The target is p53 and DNA damage-regulated protein 1, from Fungi incertae sedis.

Target sequence: MEYIPILTERERLAEDILTNKQLAIDYDRTRNTNREALAKLKKEPLNSQKNVWVNLGDFFVKLEKDNVKTYIEKDQKNLEKEISSLRDTIKQKTMELEKLETGEIKKMKGFELRGITANDLYNITGVNKEFGFDE

Starting nanobody, numbered sequentially along the chain: EVQLVESGGGLVQPGGSLRLSCAASGFTFRRRSFSWVRQAPGKGLEWIGRISAVGTTNYNPSLKSLVTISRDNSKNTLYLQMNSLRAEDTATYYCATSREAFLPFLFDYWGQGTTVTVSS

A model of the two together, with the target as the first chain:
Amino acid sequence: MEYIPILTERERLAEDILTNKQLAIDYDRTRNTNREALAKLKKEPLNSQKNVWVNLGDFFVKLEKDNVKTYIEKDQKNLEKEISSLRDTIKQKTMELEKLETGEIKKMKGFELRGITANDLYNITGVNKEFGFDE
Amino acid sequence: EVQLVESGGGLVQPGGSLRLSCAASGFTFRRRSFSWVRQAPGKGLEWIGRISAVGTTNYNPSLKSLVTISRDNSKNTLYLQMNSLRAEDTATYYCATSREAFLPFLFDYWGQGTTVTVSS
């Protein structure tokens, strides 16, 4: 009974971690694309232009270069904050997952210590040492 | 299947306010930048503004004081708030995104549009 909810929680945490990692990768790619765009705006022919043409798919829009630059700079600040937040969340959920798995192993060892067949269960010593219980 | 569906259009009196919605499905909404674009009857397309995946907004300077773009990632929905509406704001309003999540200035996928009429 208790084992089934723990497995479900492990799966939930693992899924959250993977989702947040993918999102951080996507935001990092956007950050790099924005950095390239800012560098391009500093080079000729765009450096001397007041306006730039932006492709919105089916048409081009002429926008003031300083407005586009300001937008990208603001987006870079927000991306940095979001990437940092995602890294902190990933770290936190990874620690939660590790604690859950460690607690599961301790529960199994606690059962073996109380256990009706404790000696048989304790003969899996390599696994216990690998997980770091009862050093 | 990728879908963008605009809604919330209708008849509104001059000076009124309206909030349009764009429901998205078939792709990861939170990774995407979105634009709002409008087309008045008999006129060309006019870009209203955009919002990035992380919430950064950029607006057409001529509309900046009248509109606000927002997003709700939990509902996969984009919003356009319009205030102090005038007859010249009568148009079909579209939301748009890029098929490629990492191309912030390419918007090549569009919804069907929702019509706003500003009239007495």

All structures and binding effects here are computed predictions, not experimental measurements.

## Variant 1

The first changes to the binder were V54->F in CDR2 and F105->I in CDR3. The starting design could not be placed reliably on the target, so neither old residue had known partners. Introducing the pair decreased predicted affinity. The variant's placement was also uncertain, leaving no contacts to explain the loss.

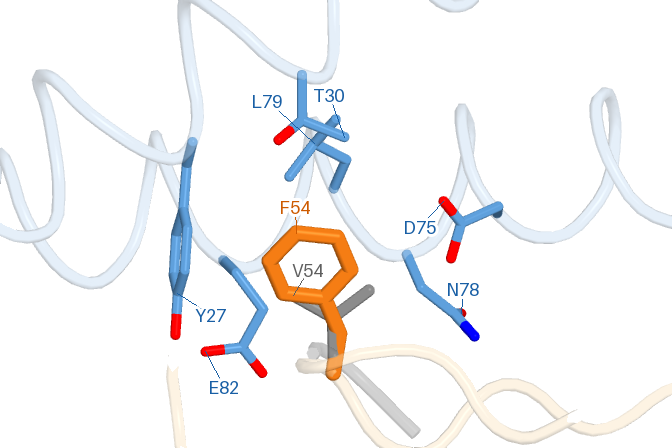
Binder V54->F near target Y27, N78, L79 and E82, with the old side chain gray, the new one orange and target residues blue. In every panel, a dashed line is a polar contact in that particular model; only those that persist from model to model count as bonds in the text.

## Variant 2

Again on the starting design, S52->T added a methyl group in CDR2 and F102->Y a hydroxyl in CDR3. The predicted effect on binding was detrimental. No dependable structure emerged to show why, and both changes were dropped.

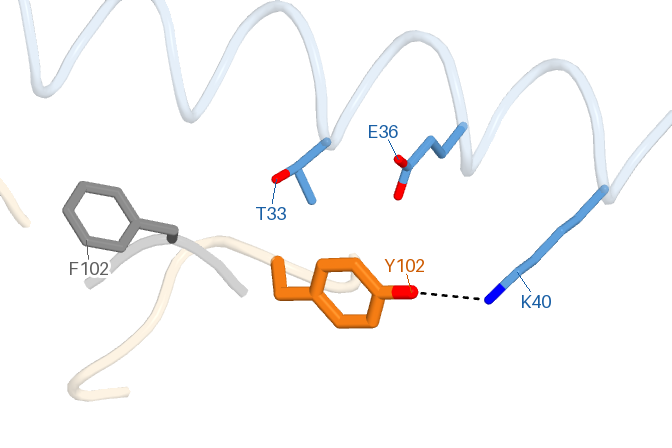
Binder F102->Y near target T33, E36 and K40, with the old binder laid onto the new pose.

## Variant 3

R31->S removed a charge from CDR1, and F105->L removed a ring from CDR3. Together they left predicted binding basically as it was. This complex could be modelled, with S31 against target D26 and L105 grazing target N55, L56 and G57, but the starting design remained the current lead.

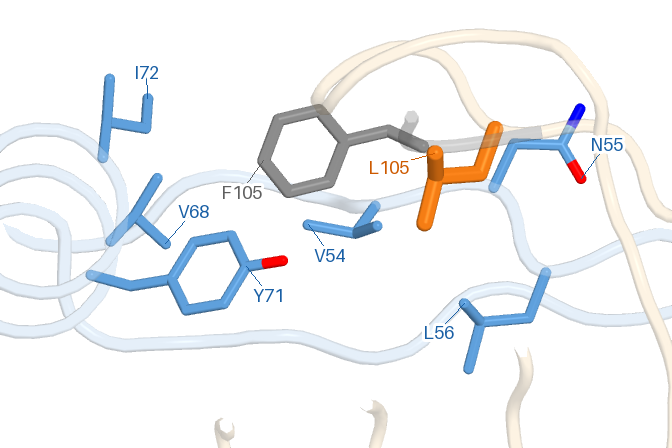
Binder F105->L near target V54, N55, L56 and Y71.

## Variant 4

Within CDR3, A101->L enlarged one side chain and L106->S made another small and polar. Compared with the current lead, this produced tighter predicted binding, and both changes were carried forward.

The binder now had a credible pose, although L101 only brushed target T33, and S106 target N55 and G57. Such light contacts explain little; an effect on the loop's shape is one possibility.

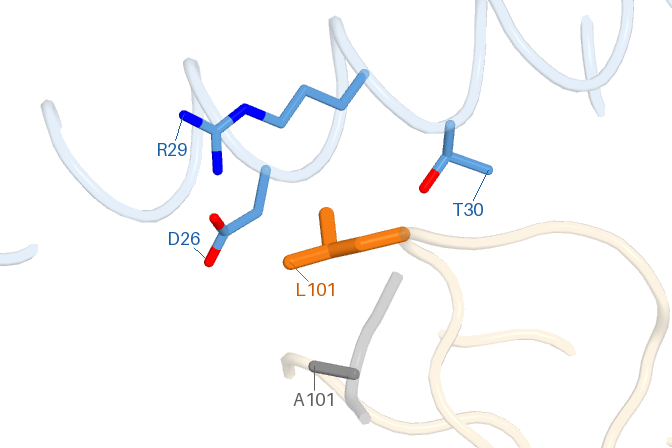
Binder A101->L near target D26, R29 and T30, with the old binder laid onto the new pose.

## Variant 5

Next came T56->E and E100->D. In CDR2, T56 had rested against target Y71, K74 and D75 and hydrogen-bonded to D75 and N78. In CDR3, E100 had touched target T30, close to the similarly charged D75.

Introducing these changes greatly decreased predicted affinity, and the pose became uncertain. A new carboxylate beside target D75 would plausibly be repelled, though E100->D may have contributed.

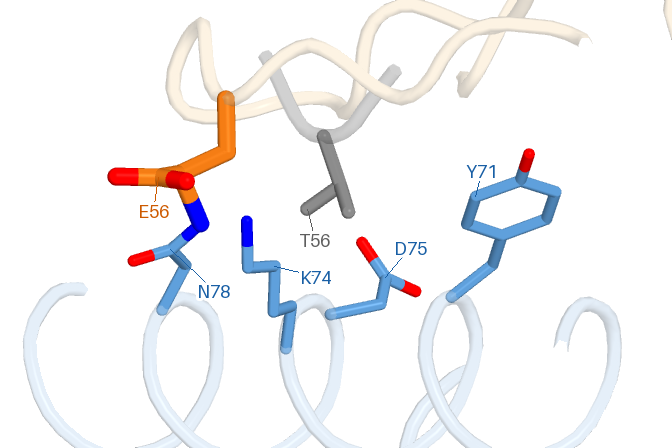
Binder T56->E beside target Y71, K74, D75 and N78.

## Variant 6

R31->K altered the binder's salt bridge to target D26, while T56->V replaced the hydroxyl near target D75 and N78 with a methyl. The computed effect was strongly detrimental, with no trustworthy pose. Valine keeps threonine's shape, but its side chain cannot hydrogen-bond, which suggests that shape alone was insufficient. The lysine's share is unknown.

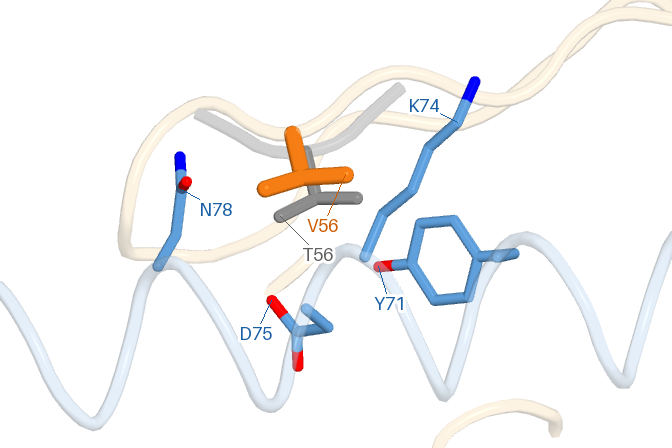
Binder T56->V beside target Y71, K74, D75 and N78.

## Variant 7

V54->I and T56->S were both in CDR2. Binder V54 had nestled among target Y27, N78, L79 and E82, next to the patch held by T56.

The pair sharply reduced predicted binding and left the placement unresolved. Isoleucine may have crowded a snug site, while serine keeps the hydroxyl but lacks the methyl that could pack and orient it.

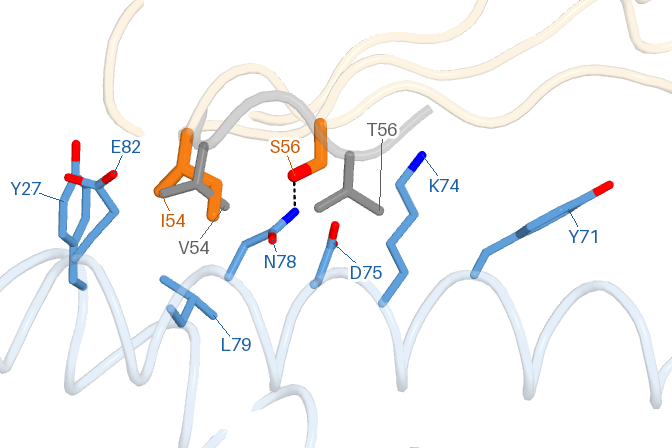
Binder V54->I and T56->S among target Y27, Y71, D75, N78 and L79.

## Variant 8

L101->I and S106->N revisited the CDR3 residues that lightly touched target T33 and target N55 and G57, respectively. Relative to the current lead, modelled binding was looser. The variant had no reliable pose, and those faint earlier contacts do not account for the decline.

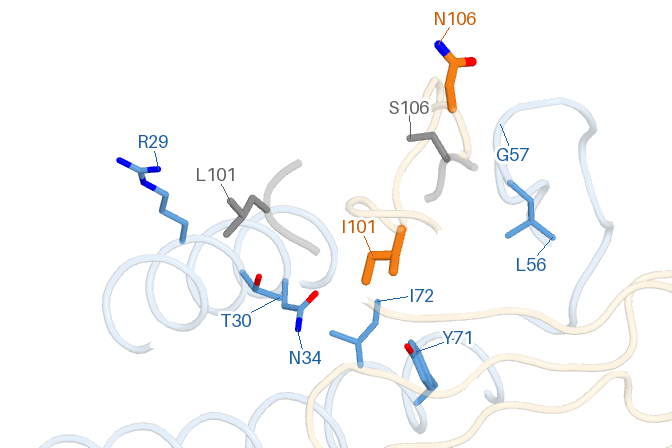
Binder L101->I and S106->N, laid onto the earlier pose, near target T30, N34, L56 and G57.

## Variant 9

This variant combined R31->K, A53->Y and V54->I. Binder R31 had paired with target D26, A53 had just reached target Y27, and V54 had sat between that tyrosine and target L79.

Introducing all three lowered predicted affinity, and no contacts could be assigned. Added bulk at two adjacent CDR2 positions may have been hard to fit against the target's helices.

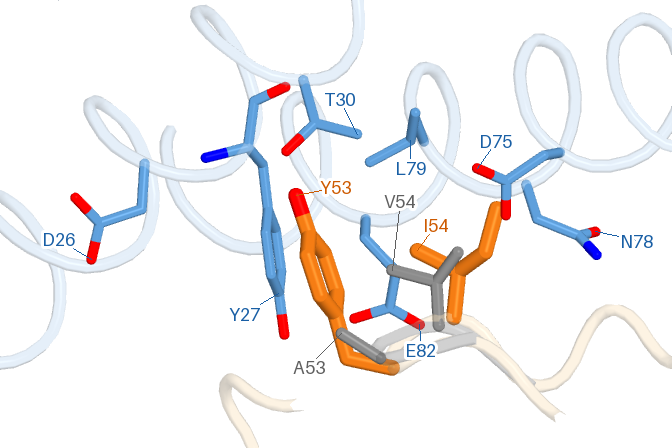
Binder V54->I and A53->Y, laid onto the earlier pose, near target Y27, T30, N78 and L79.

## Variant 10

V54->L enlarged the binder residue facing target Y27 and L79, and E100->D shortened the acid lying on target T30. The effect on predicted binding was severely detrimental, and the pose was again indeterminate. Phenylalanine, isoleucine and leucine at binder position 54 had now all accompanied losses, consistent with limited room, although none was tested alone.

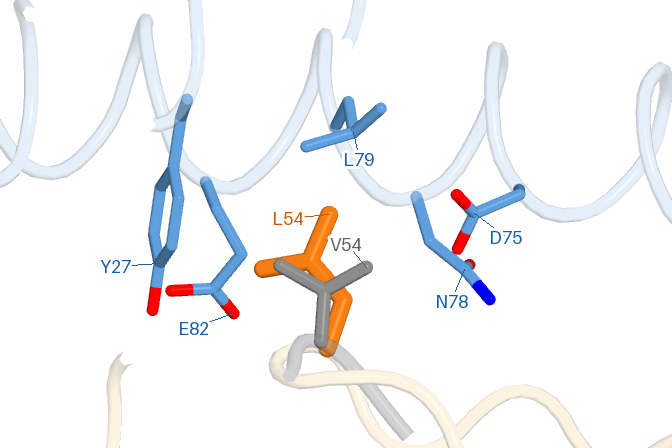
Binder V54->L, laid onto the earlier pose, among target Y27, N78, L79 and E82.

## Variant 11

T56->S was paired with L103->F. Binder T56 had hydrogen-bonded to target D75 and N78, whereas L103 in CDR3 had no consistent partner. The changes reduced predicted binding, so variant 4 remained the current lead. Without a dependable structure, disturbance of the threonine's contacts is only a likely explanation.

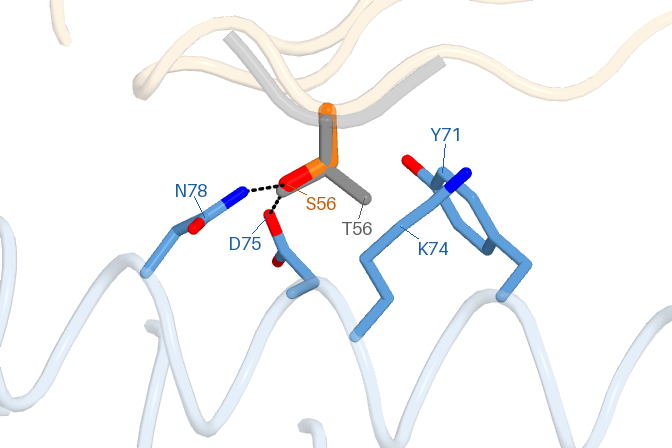
Binder T56->S beside target Y71, K74, D75 and N78.

## Variant 12

Three CDR3 changes came together: E100->N, L101->A and L103->F. E100 had lain on target T30 near the acidic D75, L101 had skimmed target T33, and L103 had made no lasting contact. Compared with the current lead, the variant produced much tighter predicted binding and took its place.

N100 kept the contact with target T30, the restored A101 settled onto T33, and F103 met target V54 and V68. Binder F102 gained packing against target V68 and Y71, although binder R50 lost its hydrogen bond to Y71. Relief of charge repulsion and better hydrophobic packing could both have helped, but their contributions cannot be separated.

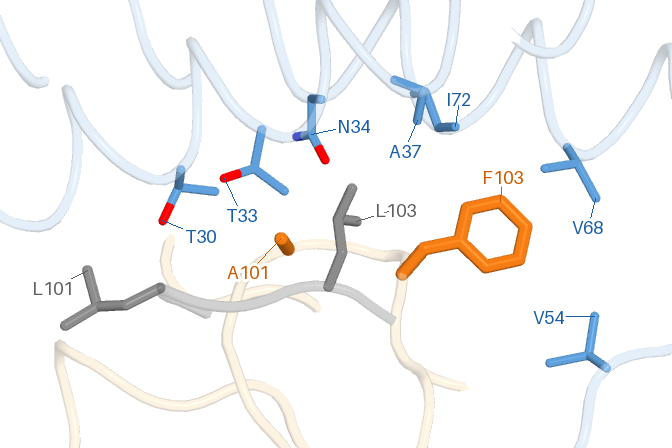
Binder L103->F and L101->A near target T33, A37, V54 and V68.

## Variant 13

A53->F and T56->Q enlarged two CDR2 residues. A53 now packed against target Y27, and T56 retained its bonds to target D75 and N78. Introducing the pair decreased expected affinity steeply, leaving no credible pose. The ring may have collided with Y27, and glutamine may have been too long to reproduce threonine's bonds.

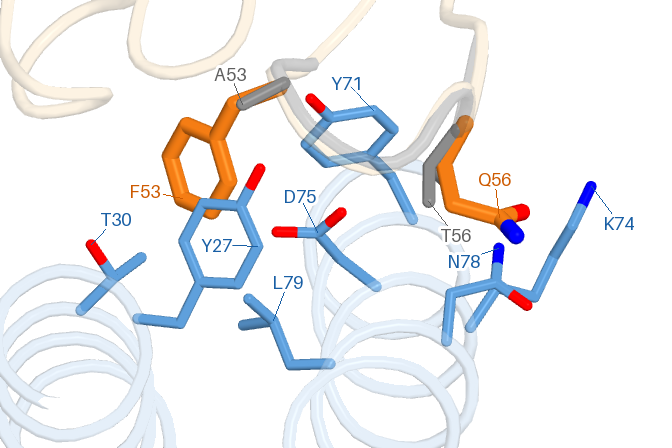
Binder T56->Q and A53->F, laid onto the earlier pose, near target Y27, Y71, D75 and N78.

## Variant 14

The changes were R50->S, N58->Q and N100->D. In CDR2, R50 had grazed target Y71 and N58 had leaned on it, while N100 had contacted target T30. The predicted effect was detrimental.

Q58 still reached Y71, but S50 and D100 had no stable partners. Binder A101 moved from target T33 to T30, and binder A53 and F107 lost their packing on target Y27 and F59. Restoring a negative charge at position 100 may have unsettled the interface, in keeping with both earlier aspartate variants.

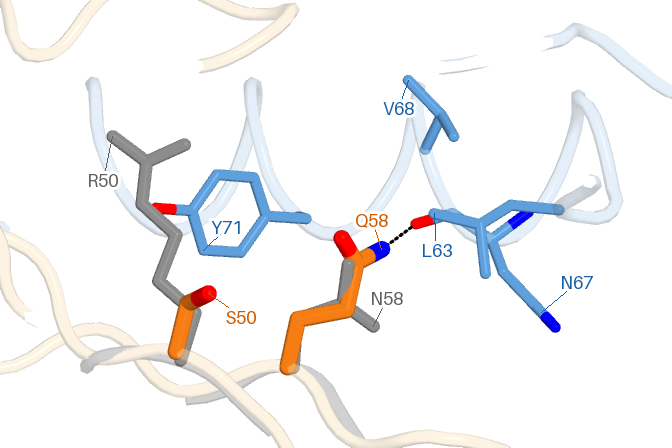
Binder N58->Q and R50->S near target L63, N67, V68 and Y71.

## Variant 15

S52->T modified a binder residue hydrogen-bonded to target D75, and F103->S removed the ring lying on target V54 and V68. Predicted binding stayed basically as it was, and variant 12 remained the current lead.

T52 kept the bond and added packing on D75, while S103 lost steady contact. The pose shifted: binder R30 exchanged its contacts with target L23 and Y27 for a salt bridge to D26, binder W47 and R50 engaged target Y71, and binder V37 left target F59. Gains may have offset losses, so the F103 ring did not appear indispensable.

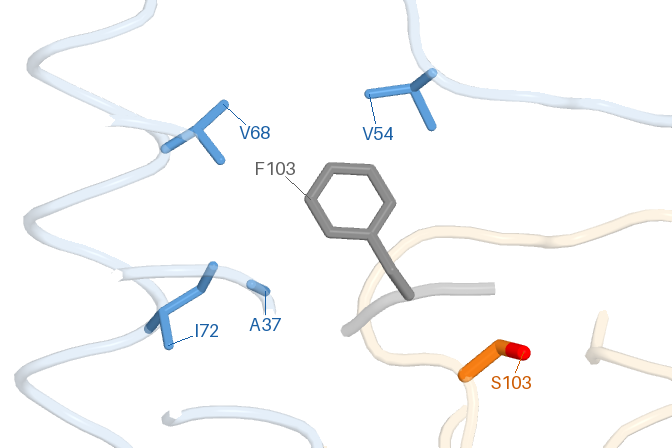
Binder F103->S near target A37, V54, V68 and I72.

## Variant 16

R31->S and S52->D replaced the binder's salt-bridge partner for target D26 and a hydrogen-bond partner for target D75. Against the current lead, computed binding was far looser, with no reliable placement. Since R31->S had been part of a neutral variant earlier, repulsion between the new aspartate and D75 is the likelier cause.

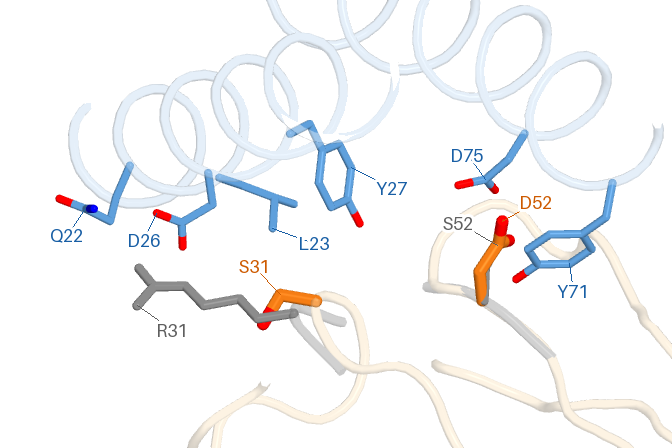
Binder R31->S and S52->D, laid onto the earlier pose, near target L23, D26, Y71 and D75.

## Variant 17

R31->N put a neutral amide in place of the arginine paired with target D26, and P104->E replaced a CDR3 proline with no regular target contact. Introducing them increased predicted affinity, and both were kept.

N31 hydrogen-bonded to target D26 and packed against both D26 and L23, while E104 only brushed target T33. Binder F107 gained a backbone-to-backbone hydrogen bond with target L56, and binder F103 lost contact with target V68. The shorter amide may have fitted the helix better, or removing proline may have let CDR3 adjust.

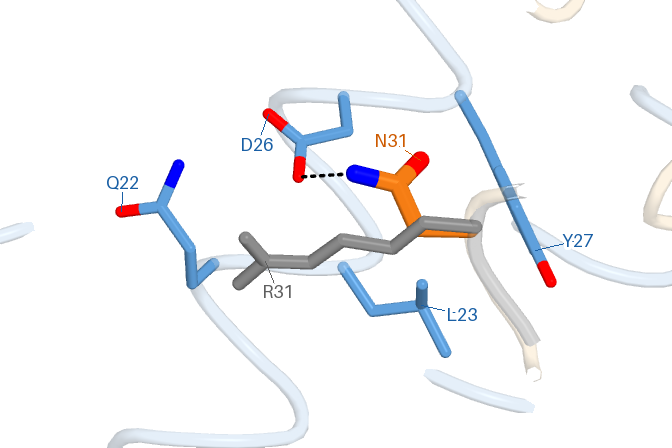
Binder R31->N beside target Q22, L23, D26 and Y27.

## The resulting design

Variant 17 was the best overall, with far better predicted binding than the start. It carried R31->N, E100->N, L103->F, P104->E and L106->S.

Final sequence: EVQLVESGGGLVQPGGSLRLSCAASGFTFRNRSFSWVRQAPGKGLEWIGRISAVGTTNYNPSLKSLVTISRDNSKNTLYLQMNSLRAEDTATYYCATSRNAFFEFSFDYWGQGTTVTVSS

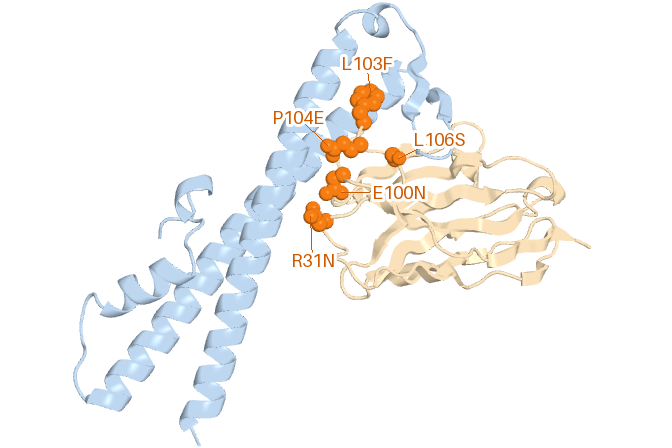
The whole final complex, with the target pale blue, the binder pale orange and side chains that differ from the start as orange spheres.

## What this target wants

The predictions favor compact CDR2 residues against the target's helices: small hydroxyl side chains at binder position 52 for target D75, threonine at 56 for D75 and N78, and alanine and valine at 53 and 54 beside target Y27. Neutral amides suited binder positions 31 and 100, facing target D26 and T30.

They also favor broad hydrophobic coverage. In the final model, binder F102 lay on target V54, V68, Y71 and I72, binder F103 on target A37, and binder F105 and F107 on target L56. Framework residues V37, L45, W47 and W110 gathered around target F59.

Changes were always tested in groups, so rules for single positions remain inferences. With that caution, the predictions argue against extra bulk at binder positions 53 and 54, against replacing T56, and against acidic side chains at 52, 56 or 100, near target D75.